# Charge and fit in a minibinder against shikimate kinase

This site on Brumimicrobium shikimate kinase poses a problem of mixed charge. Arginines and lysines lie beside an acidic stretch, so a side chain that attracts one neighbour may repel the next.

Target sequence: MQNNRIFLIGFMGVGKTSIGKRLANKLNIPFVDLDQEIEKKFKISINEFFSKYGELSFRKEETKMLLDTIHEFQNAIISVGGGLPCFNQNMKTMNNNGVTCYLHRPPKELFHRLVNSKSERPLLKDLNDDQLLEFIENKVEEREAFYNQAKIVFNRDEQELDSMIKVLKPLI

The starting binder, a helical design of 67 residues: SMTLPERIEQAGFDALDARERRAYELREIVRALPPGAGALRRALEARIDSLRDQVDELEDAVDEFEQ

This is the structural model for those sequences.
């Protein structure tokens, strides 16, 4: 493969940023977090962007940032927001321009990670535990049709750094 | 040289690496167990689960520090 872009996709709470930074360090290539790049560009948080400009505008800027990142970097670990794969044929774009890696975790594991931080997320803060689990289950089910278009799926046991390197290094 | 924030982040990454490396080693042992080693398999799987919980806690702590 001439281009060594690796796209990390998956639901919120899977640790994409931490895994991505560690992976990039080990492979000695840049790390790019698309959500952080959007926040830097507009000088506001993602949540503030949604509140001010709405989802449609965010998805347009998200896709634009994806394309700009592909243009700027031939080699990088690129972490994308959990919703990005579901819009504007972004899965096709990523699959045409690198290796997509779905970091999968069961909804119950995502629930346990998110239940302690839901008060910091406006859409989640008013949900009780049963409502939060149901929300996660429904949203993951909705998005898995897109996530499963990834070239590689890493289940939880496979998400250790050494295990991921074994799979990814031959492709770079 | 690294700044204090960078040293703290790297220590968090090192702690994650250590737990994940240990969990990987234990999973390799479990994979090599013969049929009928059920009690040992369950004990090692419990240790792996404990390491996963520690990884989750460290990931959350690292993410909170960076925000």
């Amino acid at each position: 493969m001439q281009n060594n872009r690796i796209f990390l996709i998956g639901f919120m709470g899977v640790g994409k940023t931490s895994i991505g930074k560690r992976l990039a360090n080990k492979l000695n290539i840049p790390f790019v977090d698309l959500d952080q790049e959007i926040e830097k560009k507009f000088k506001i948080s993602i949540n503030e962007f949604f509140s001010k400009y709405g989802e449609l505008s965010f998805r347009k800027e998200e896709t634009k940032m994806l394309l700009d990142t592909i243009h700027e970097f031939q080699n990088a670990i690129i972490s994308v927001g959990g919703g990005l794969p579901c819009f504007n044929q972004n899965m096709k774009t990523m699959n045409n321009n690198g290796v997509t890696c779905y970091l999968h975790r069961p909804p119950k594991e995502l629930f346990h990670r998110l239940v302690n931080s839901k008060s910091e997320r406006p859409l989640l803060k008013d949900l009780n535990d049963d409502q939060l689990l149901e929300f996660i289950e429904n949203k993951v089910e909705e998005r898995e049709a897109f996530y499963n278009q990834a070239k590689i799926v890493f289940n939880r046991d496979e998400q250790e750094l050494d295990s991921m390197i074994k799979v990814l290094k031959p492709l770079i | 040289s690294m700044t204090l924030p960078e040293r703290i982040e790297q220590a968090g990454f090192d702690a994650l690496d250590a737990r994940e490396r240990r969990a990987y080693e234990l999973r390799e042992i479990v994979r090599a167990l013969p049929p009928g080693a059920g009690a040992l398999r369950r004990a090692l799987e419990a240790r792996i689960d404990s390491l996963r919980d520690q990884v989750d806690e460290l990931e959350d702590a690292v993410d909170e520090f960076e925000q």

All structures and effects on binding here are computed predictions, not measurements. Each step makes one swap in the current lead, the best binder so far, and only an improvement is carried forward.

## D60S

Q: Does the D60S variant bind less or more avidly than the starting design?

A: Less avidly, by prediction. D60, on the binder's second helix, forms a salt bridge with target R113. Serine lacks the charge for that pairing, and the variant cannot be placed reliably on the target.

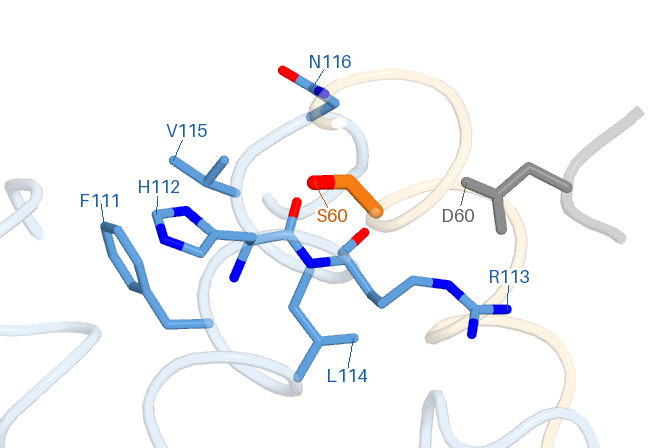
D60S overlaid on the earlier pose near target R113, with the old side chain gray, the new one orange and target residues blue. Here and below, any dashes link polar atoms that lie close in one sampled model; only those that persist from model to model count as bonds in the text.

## R52D

Q: Is R52D deleterious to binding?

A: Yes, it is predicted to be. On the second helix, R52 packs against target R156 despite their like charges, makes a backbone hydrogen bond with it, and pairs with target D157. No dependable pose emerges for aspartate, which could attract R156 but might repel D157.

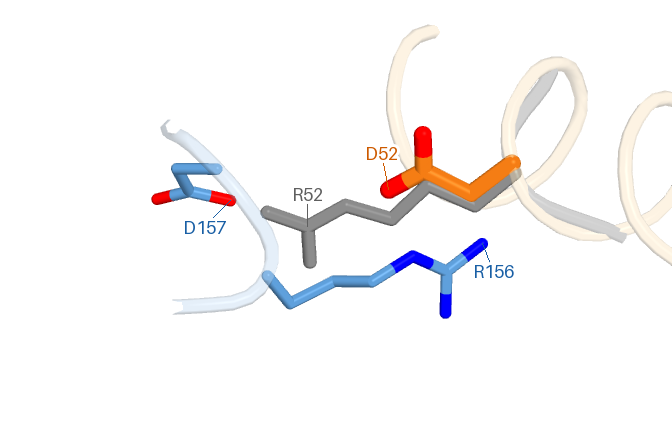
R52D on the earlier pose, with target R156 and D157.

## E66R

Q: Is the E66R variant a stronger or weaker binder than the current lead?

A: Neither; it is modelled about on par. E66, near the end of the second helix, forms a salt bridge with target K21. Arginine puts a like charge beside that lysine but hydrogen bonds to target Q36, which may offset the cost.

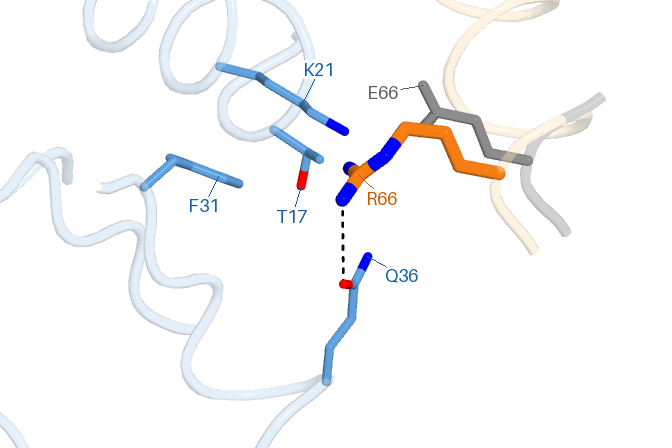
E66R with target K21 and Q36.

## D60G

Q: What is the consequence of D60G for binding?

A: Reduced predicted binding, with the binder's placement uncertain. Glycine removes the carboxylate that pairs with target R113, and its flexibility may also loosen the second helix.

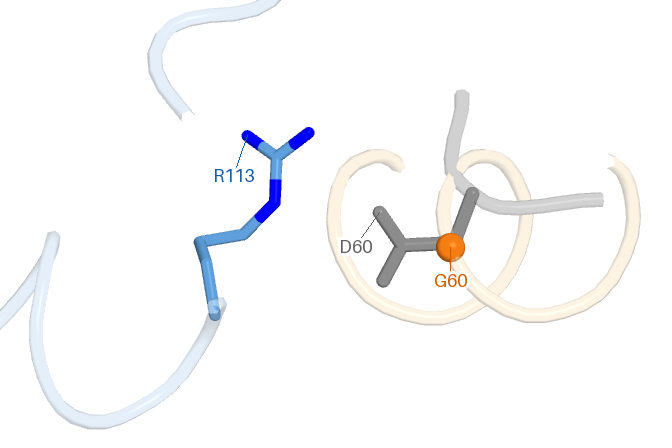
D60G on the earlier pose, beside target R113.

## L16Y

Q: My budget covers only variants that improve binding. Does L16Y qualify?

A: It doesn't; computed binding is flat. Tyrosine rests against target R22 from the first helix, as leucine does. Elsewhere, binder E20 trades target R22 for R156, binder D56 loses its bridge to R156, and binder E59 leaves target R105 and gains packing against target S18. These shifts apparently bring no net benefit.

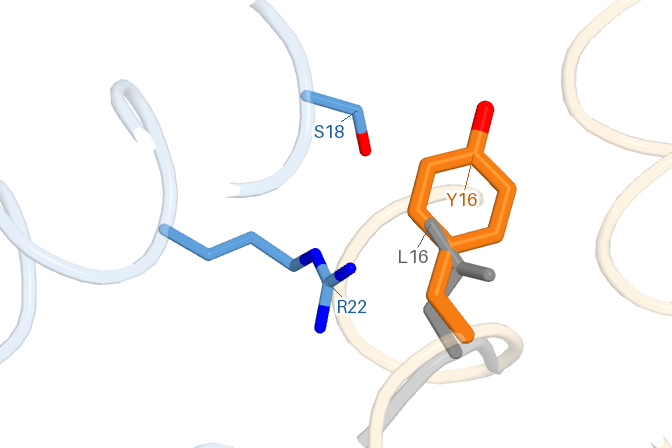
L16Y with target S18 and R22.

## D56P

Q: Does the D56P variant bind less or more avidly than the current lead?

A: Less avidly in the prediction, which finds no trustworthy pose. From the second helix, D56 bridges target R105, R113 and R156. Proline removes the charge serving this cluster and probably distorts the helix too.

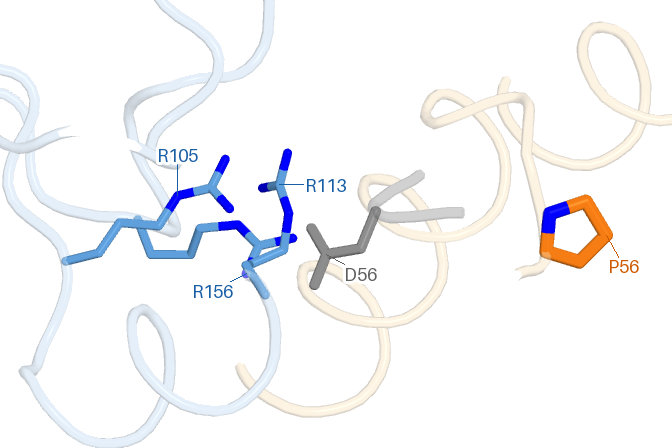
D56P on the earlier pose, among target R105, R113 and R156.

## D60Q

Q: Is D60Q harmful to binding?

A: Yes, predicted binding falls, and the pose is unsettled. Glutamine suits a helix and can hydrogen bond, but cannot form a salt bridge with target R113. Since serine and glycine also fall short, the missing negative charge is the likely common cause.

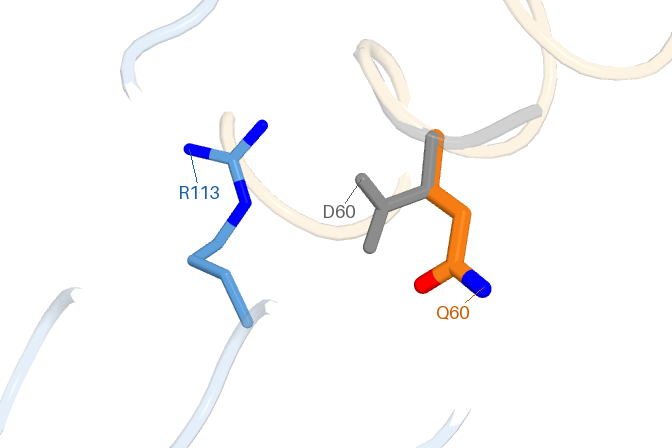
D60Q on the earlier pose, beside target R113.

## E20K

Q: Is the E20K variant stronger or weaker than the current lead?

A: Weaker, as modelled. E20, on the first helix, pairs with target R22, lies against target E160 and hydrogen bonds to the backbone of target L161. Lysine may bring a long, positive side chain too near R22, though the variant's pose is too uncertain to confirm this.

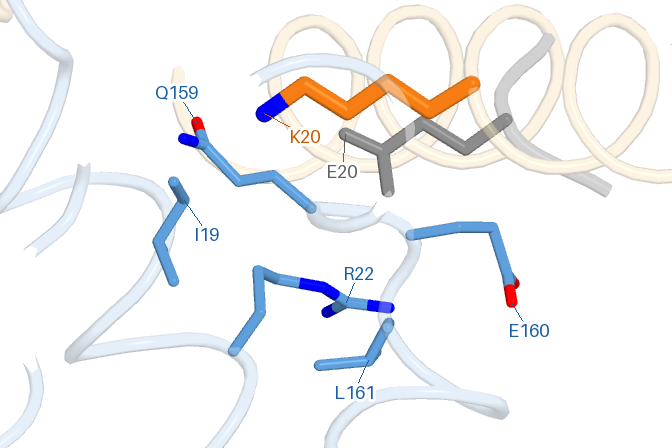
E20K with target R22, E160 and L161.

## R52Y

Q: How would you summarise the effect of R52Y?

A: Reduced computed binding, without a reliable pose. Tyrosine offers a packing surface but no positive charge, so losing the salt bridge to target D157 may contribute.

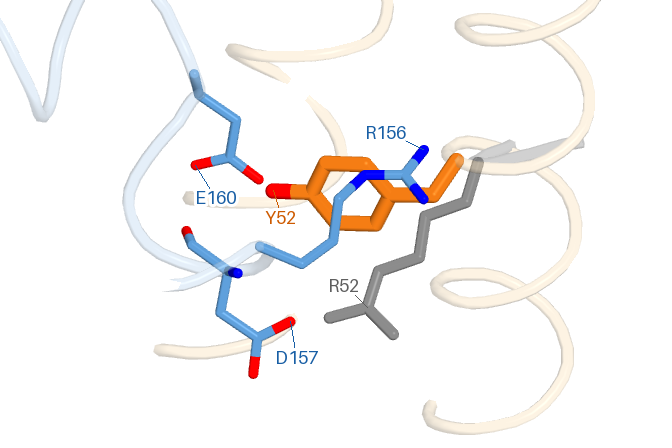
R52Y on the earlier pose, with target R156, D157 and E160.

## E59D

Q: If I can afford only improvements, does E59D qualify?

A: It doesn't; expected binding goes down. E59, on the second helix, reaches target R105 and R113. Aspartate keeps the charge but is one carbon shorter, suggesting that reach matters, although the variant's placement is doubtful.

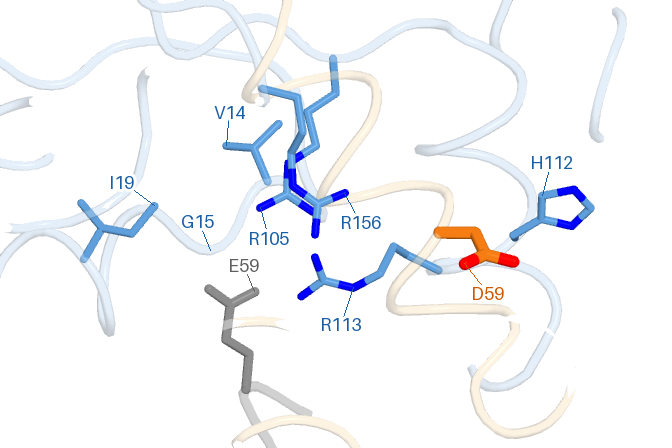
E59D on the earlier pose, near target R105, R113 and R156.

## F13W

Q: Does the F13W variant bind less or more avidly than the current lead?

A: About equally, by prediction. F13, on the first helix, lies against target K21 and R22. Tryptophan might cover their aliphatic stems similarly, but without a dependable pose its contacts cannot explain the tie.

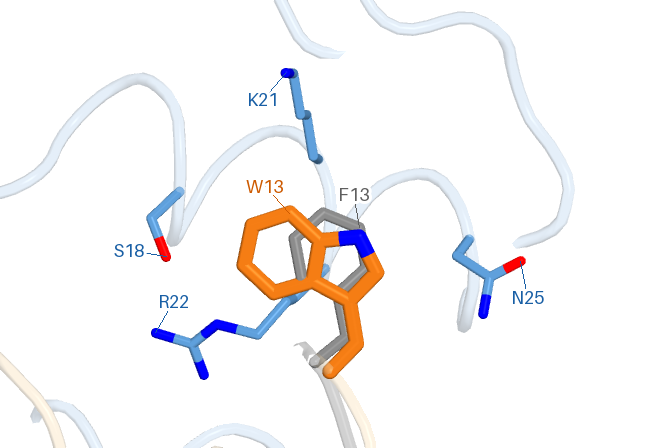
F13W with target S18, K21, R22 and N25.

## D17K

Q: Is D17K deleterious to binding?

A: Yes, modelled binding drops, and no clear pose results. D17, on the first helix, forms a salt bridge with target R22. Lysine would presumably turn that attraction into repulsion.

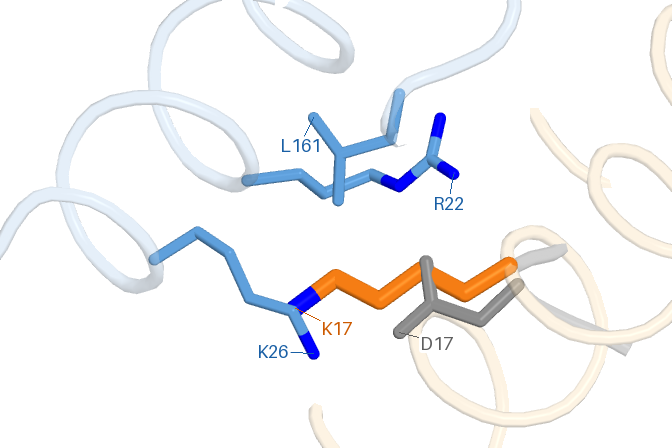
D17K on the earlier pose, with target R22, K26 and L161.

## E20A

Q: Is the E20A variant a stronger or weaker binder than the current lead?

A: Far stronger in the prediction, and it becomes the current lead. Alanine gives up glutamate's links to target R22 and L161 and only grazes target Q159 and E160. Binder Y24 gains packing against target S163, binder R31 pairs with target D157, and binder E59 meets target S18 while losing its bridge to target R105.

Glutamate beside the target's acidic E160 may have cost more than its bonds repaid. Because lysine fares poorly too, a small, neutral residue seems to let the helix settle between opposite charges.

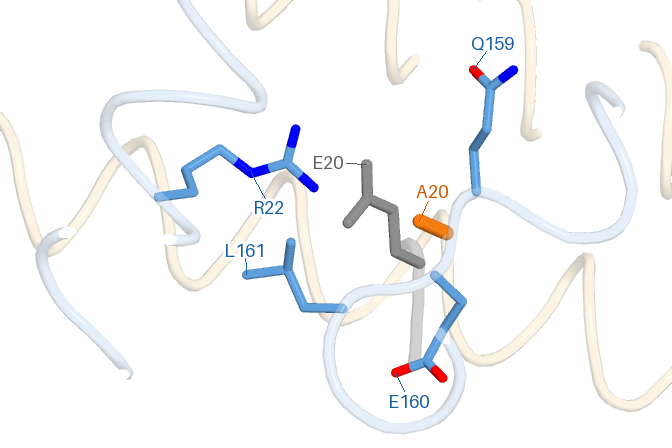
E20A with target R22, Q159, E160 and L161.

## R52W

Q: With A20 in place, what does R52W do to binding?

A: It greatly reduces predicted binding. Tryptophan still lies against target R156, but a hydrogen bond replaces the salt bridge to target D157, and binder R31 loses its bridge to D157 too. Poorer charge pairing may contribute in this design.

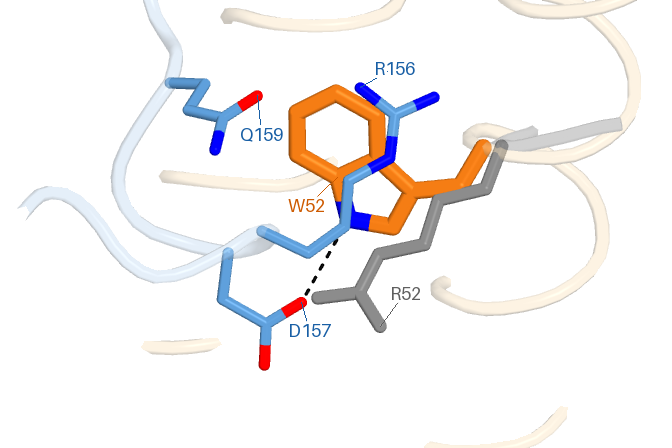
R52W with target R156, D157 and Q159.

## R52M

Q: Does R52M earn a place in a budget reserved for improvements?

A: It doesn't; computed binding falls sharply, leaving the pose in doubt. Methionine is long and flexible like arginine but cannot pair with target D157, so those features alone appear insufficient.

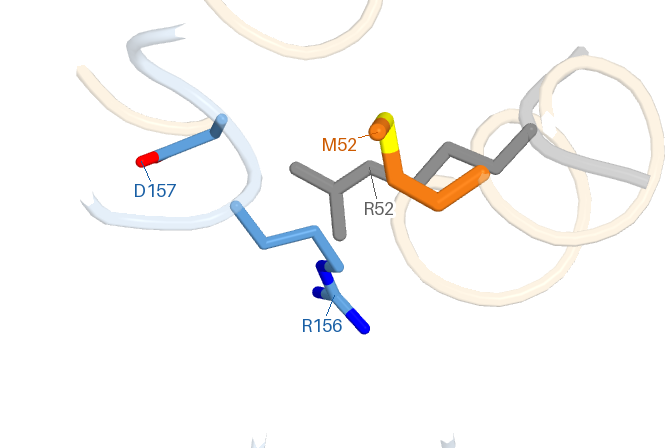
R52M with target R156 and D157.

## Y24F

Q: Does the Y24F variant bind less or more avidly than the current lead?

A: About equally, as modelled. At this first-helix position, either ring rests against target E160 and S163, suggesting that the hydroxyl adds little. Tyrosine stays.

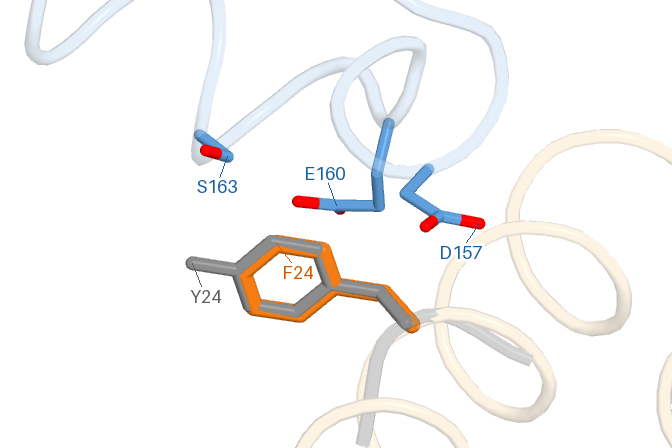
Y24F with target D157, E160 and S163.

## F13W with A20

Q: Is F13W deleterious now that the current lead carries A20?

A: Yes, predicted binding is far weaker. Phenylalanine contacts target K21 and R22, whereas tryptophan contacts target S18 and R22, and binder E59 loses a salt bridge it now makes with R22. The larger ring may disturb the arrangement that accompanies A20, which could explain why the same swap is neutral in the starting design.

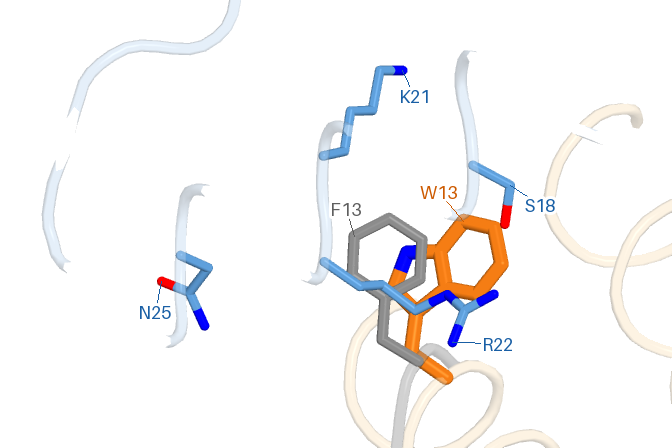
F13W with target S18, K21, R22 and N25.

## L16I

Q: I can fund only variants that improve binding. Does L16I qualify?

A: It qualifies; predicted binding goes up, and this variant becomes the current lead. With A20 present, leucine only brushes target S18 and R22, while isoleucine sits firmly against R22. Its branch nearer the backbone probably fits the arginine's stem better. Tyrosine also makes this contact in the starting design without a gain, so shape and context both may count.

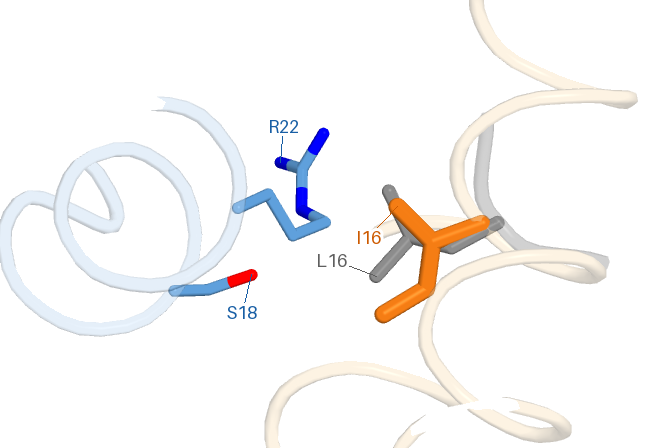
L16I with target S18 and R22.

## R52W with I16 and A20

Q: What is the binding consequence of R52W alongside I16 and A20?

A: Essentially unaltered computed binding, so arginine stays. Tryptophan packs against target R156 and D157 and trades the D157 salt bridge for a hydrogen bond. Binder A20 gains packing against target E160, while binder R31 again loses its bridge to D157. The added packing may compensate, but the contacts only partly explain why this swap costs so much with L16 and so little with I16.

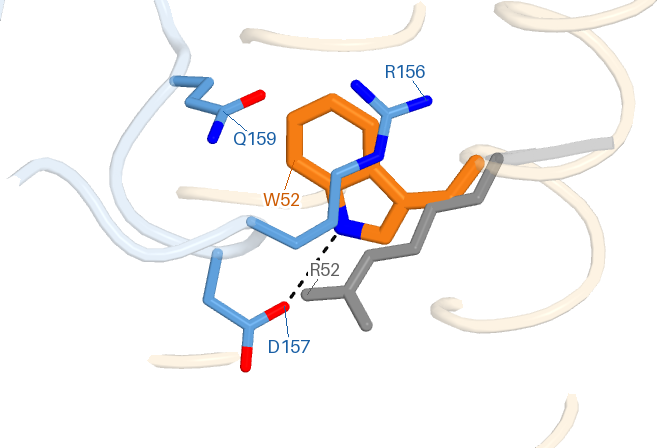
R52W with target R156, D157 and Q159.

## The design with L16I and E20A

The best design overall carries L16I and E20A. It is predicted to bind far better than the start, with a confidently modelled interface.

Final sequence: SMTLPERIEQAGFDAIDARARRAYELREIVRALPPGAGALRRALEARIDSLRDQVDELEDAVDEFEQ

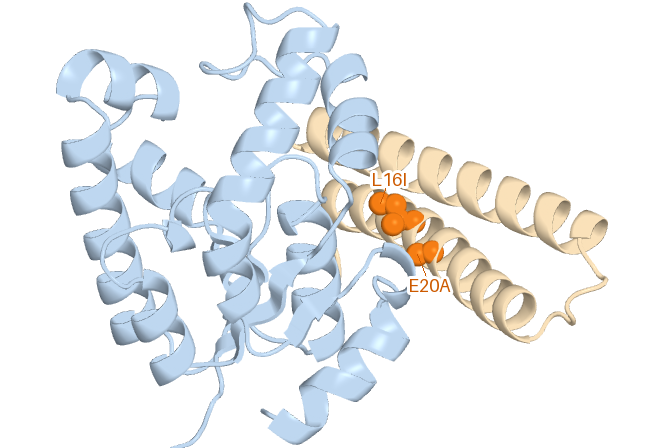
The whole final complex, with the target pale blue, the binder pale orange and the changed side chains, I16 and A20, as orange spheres.

## What this target wants from a binder

The predictions favor acidic residues facing the target's basic patches. Binder D56 engages target R105, R113 and R156, binder E59 reaches target R22 and R113, and binder D60 and D17 pair with target R113 and R22 respectively. Binder E66, beside target K21, is more tolerant of change.

Opposite the acidic stretch, the best design presents arginines: binder R27, R31 and R52 meet target D157, and binder R21 meets target E160 and D162. Of these, only position 52 is varied, and arginine is its most dependable residue, matched by tryptophan only alongside I16 and A20.

On the binder's first helix, the predictions favor a close fit: phenylalanine at 13 and isoleucine at 16 against target R22, an aromatic ring at 24, and above all a small, neutral alanine at 20. They argue against long, charged residues at binder position 20, charge reversal at 17 or 52, proline at 56, a shorter acid at 59, neutral residues at 60, and tryptophan at 13 once A20 is present.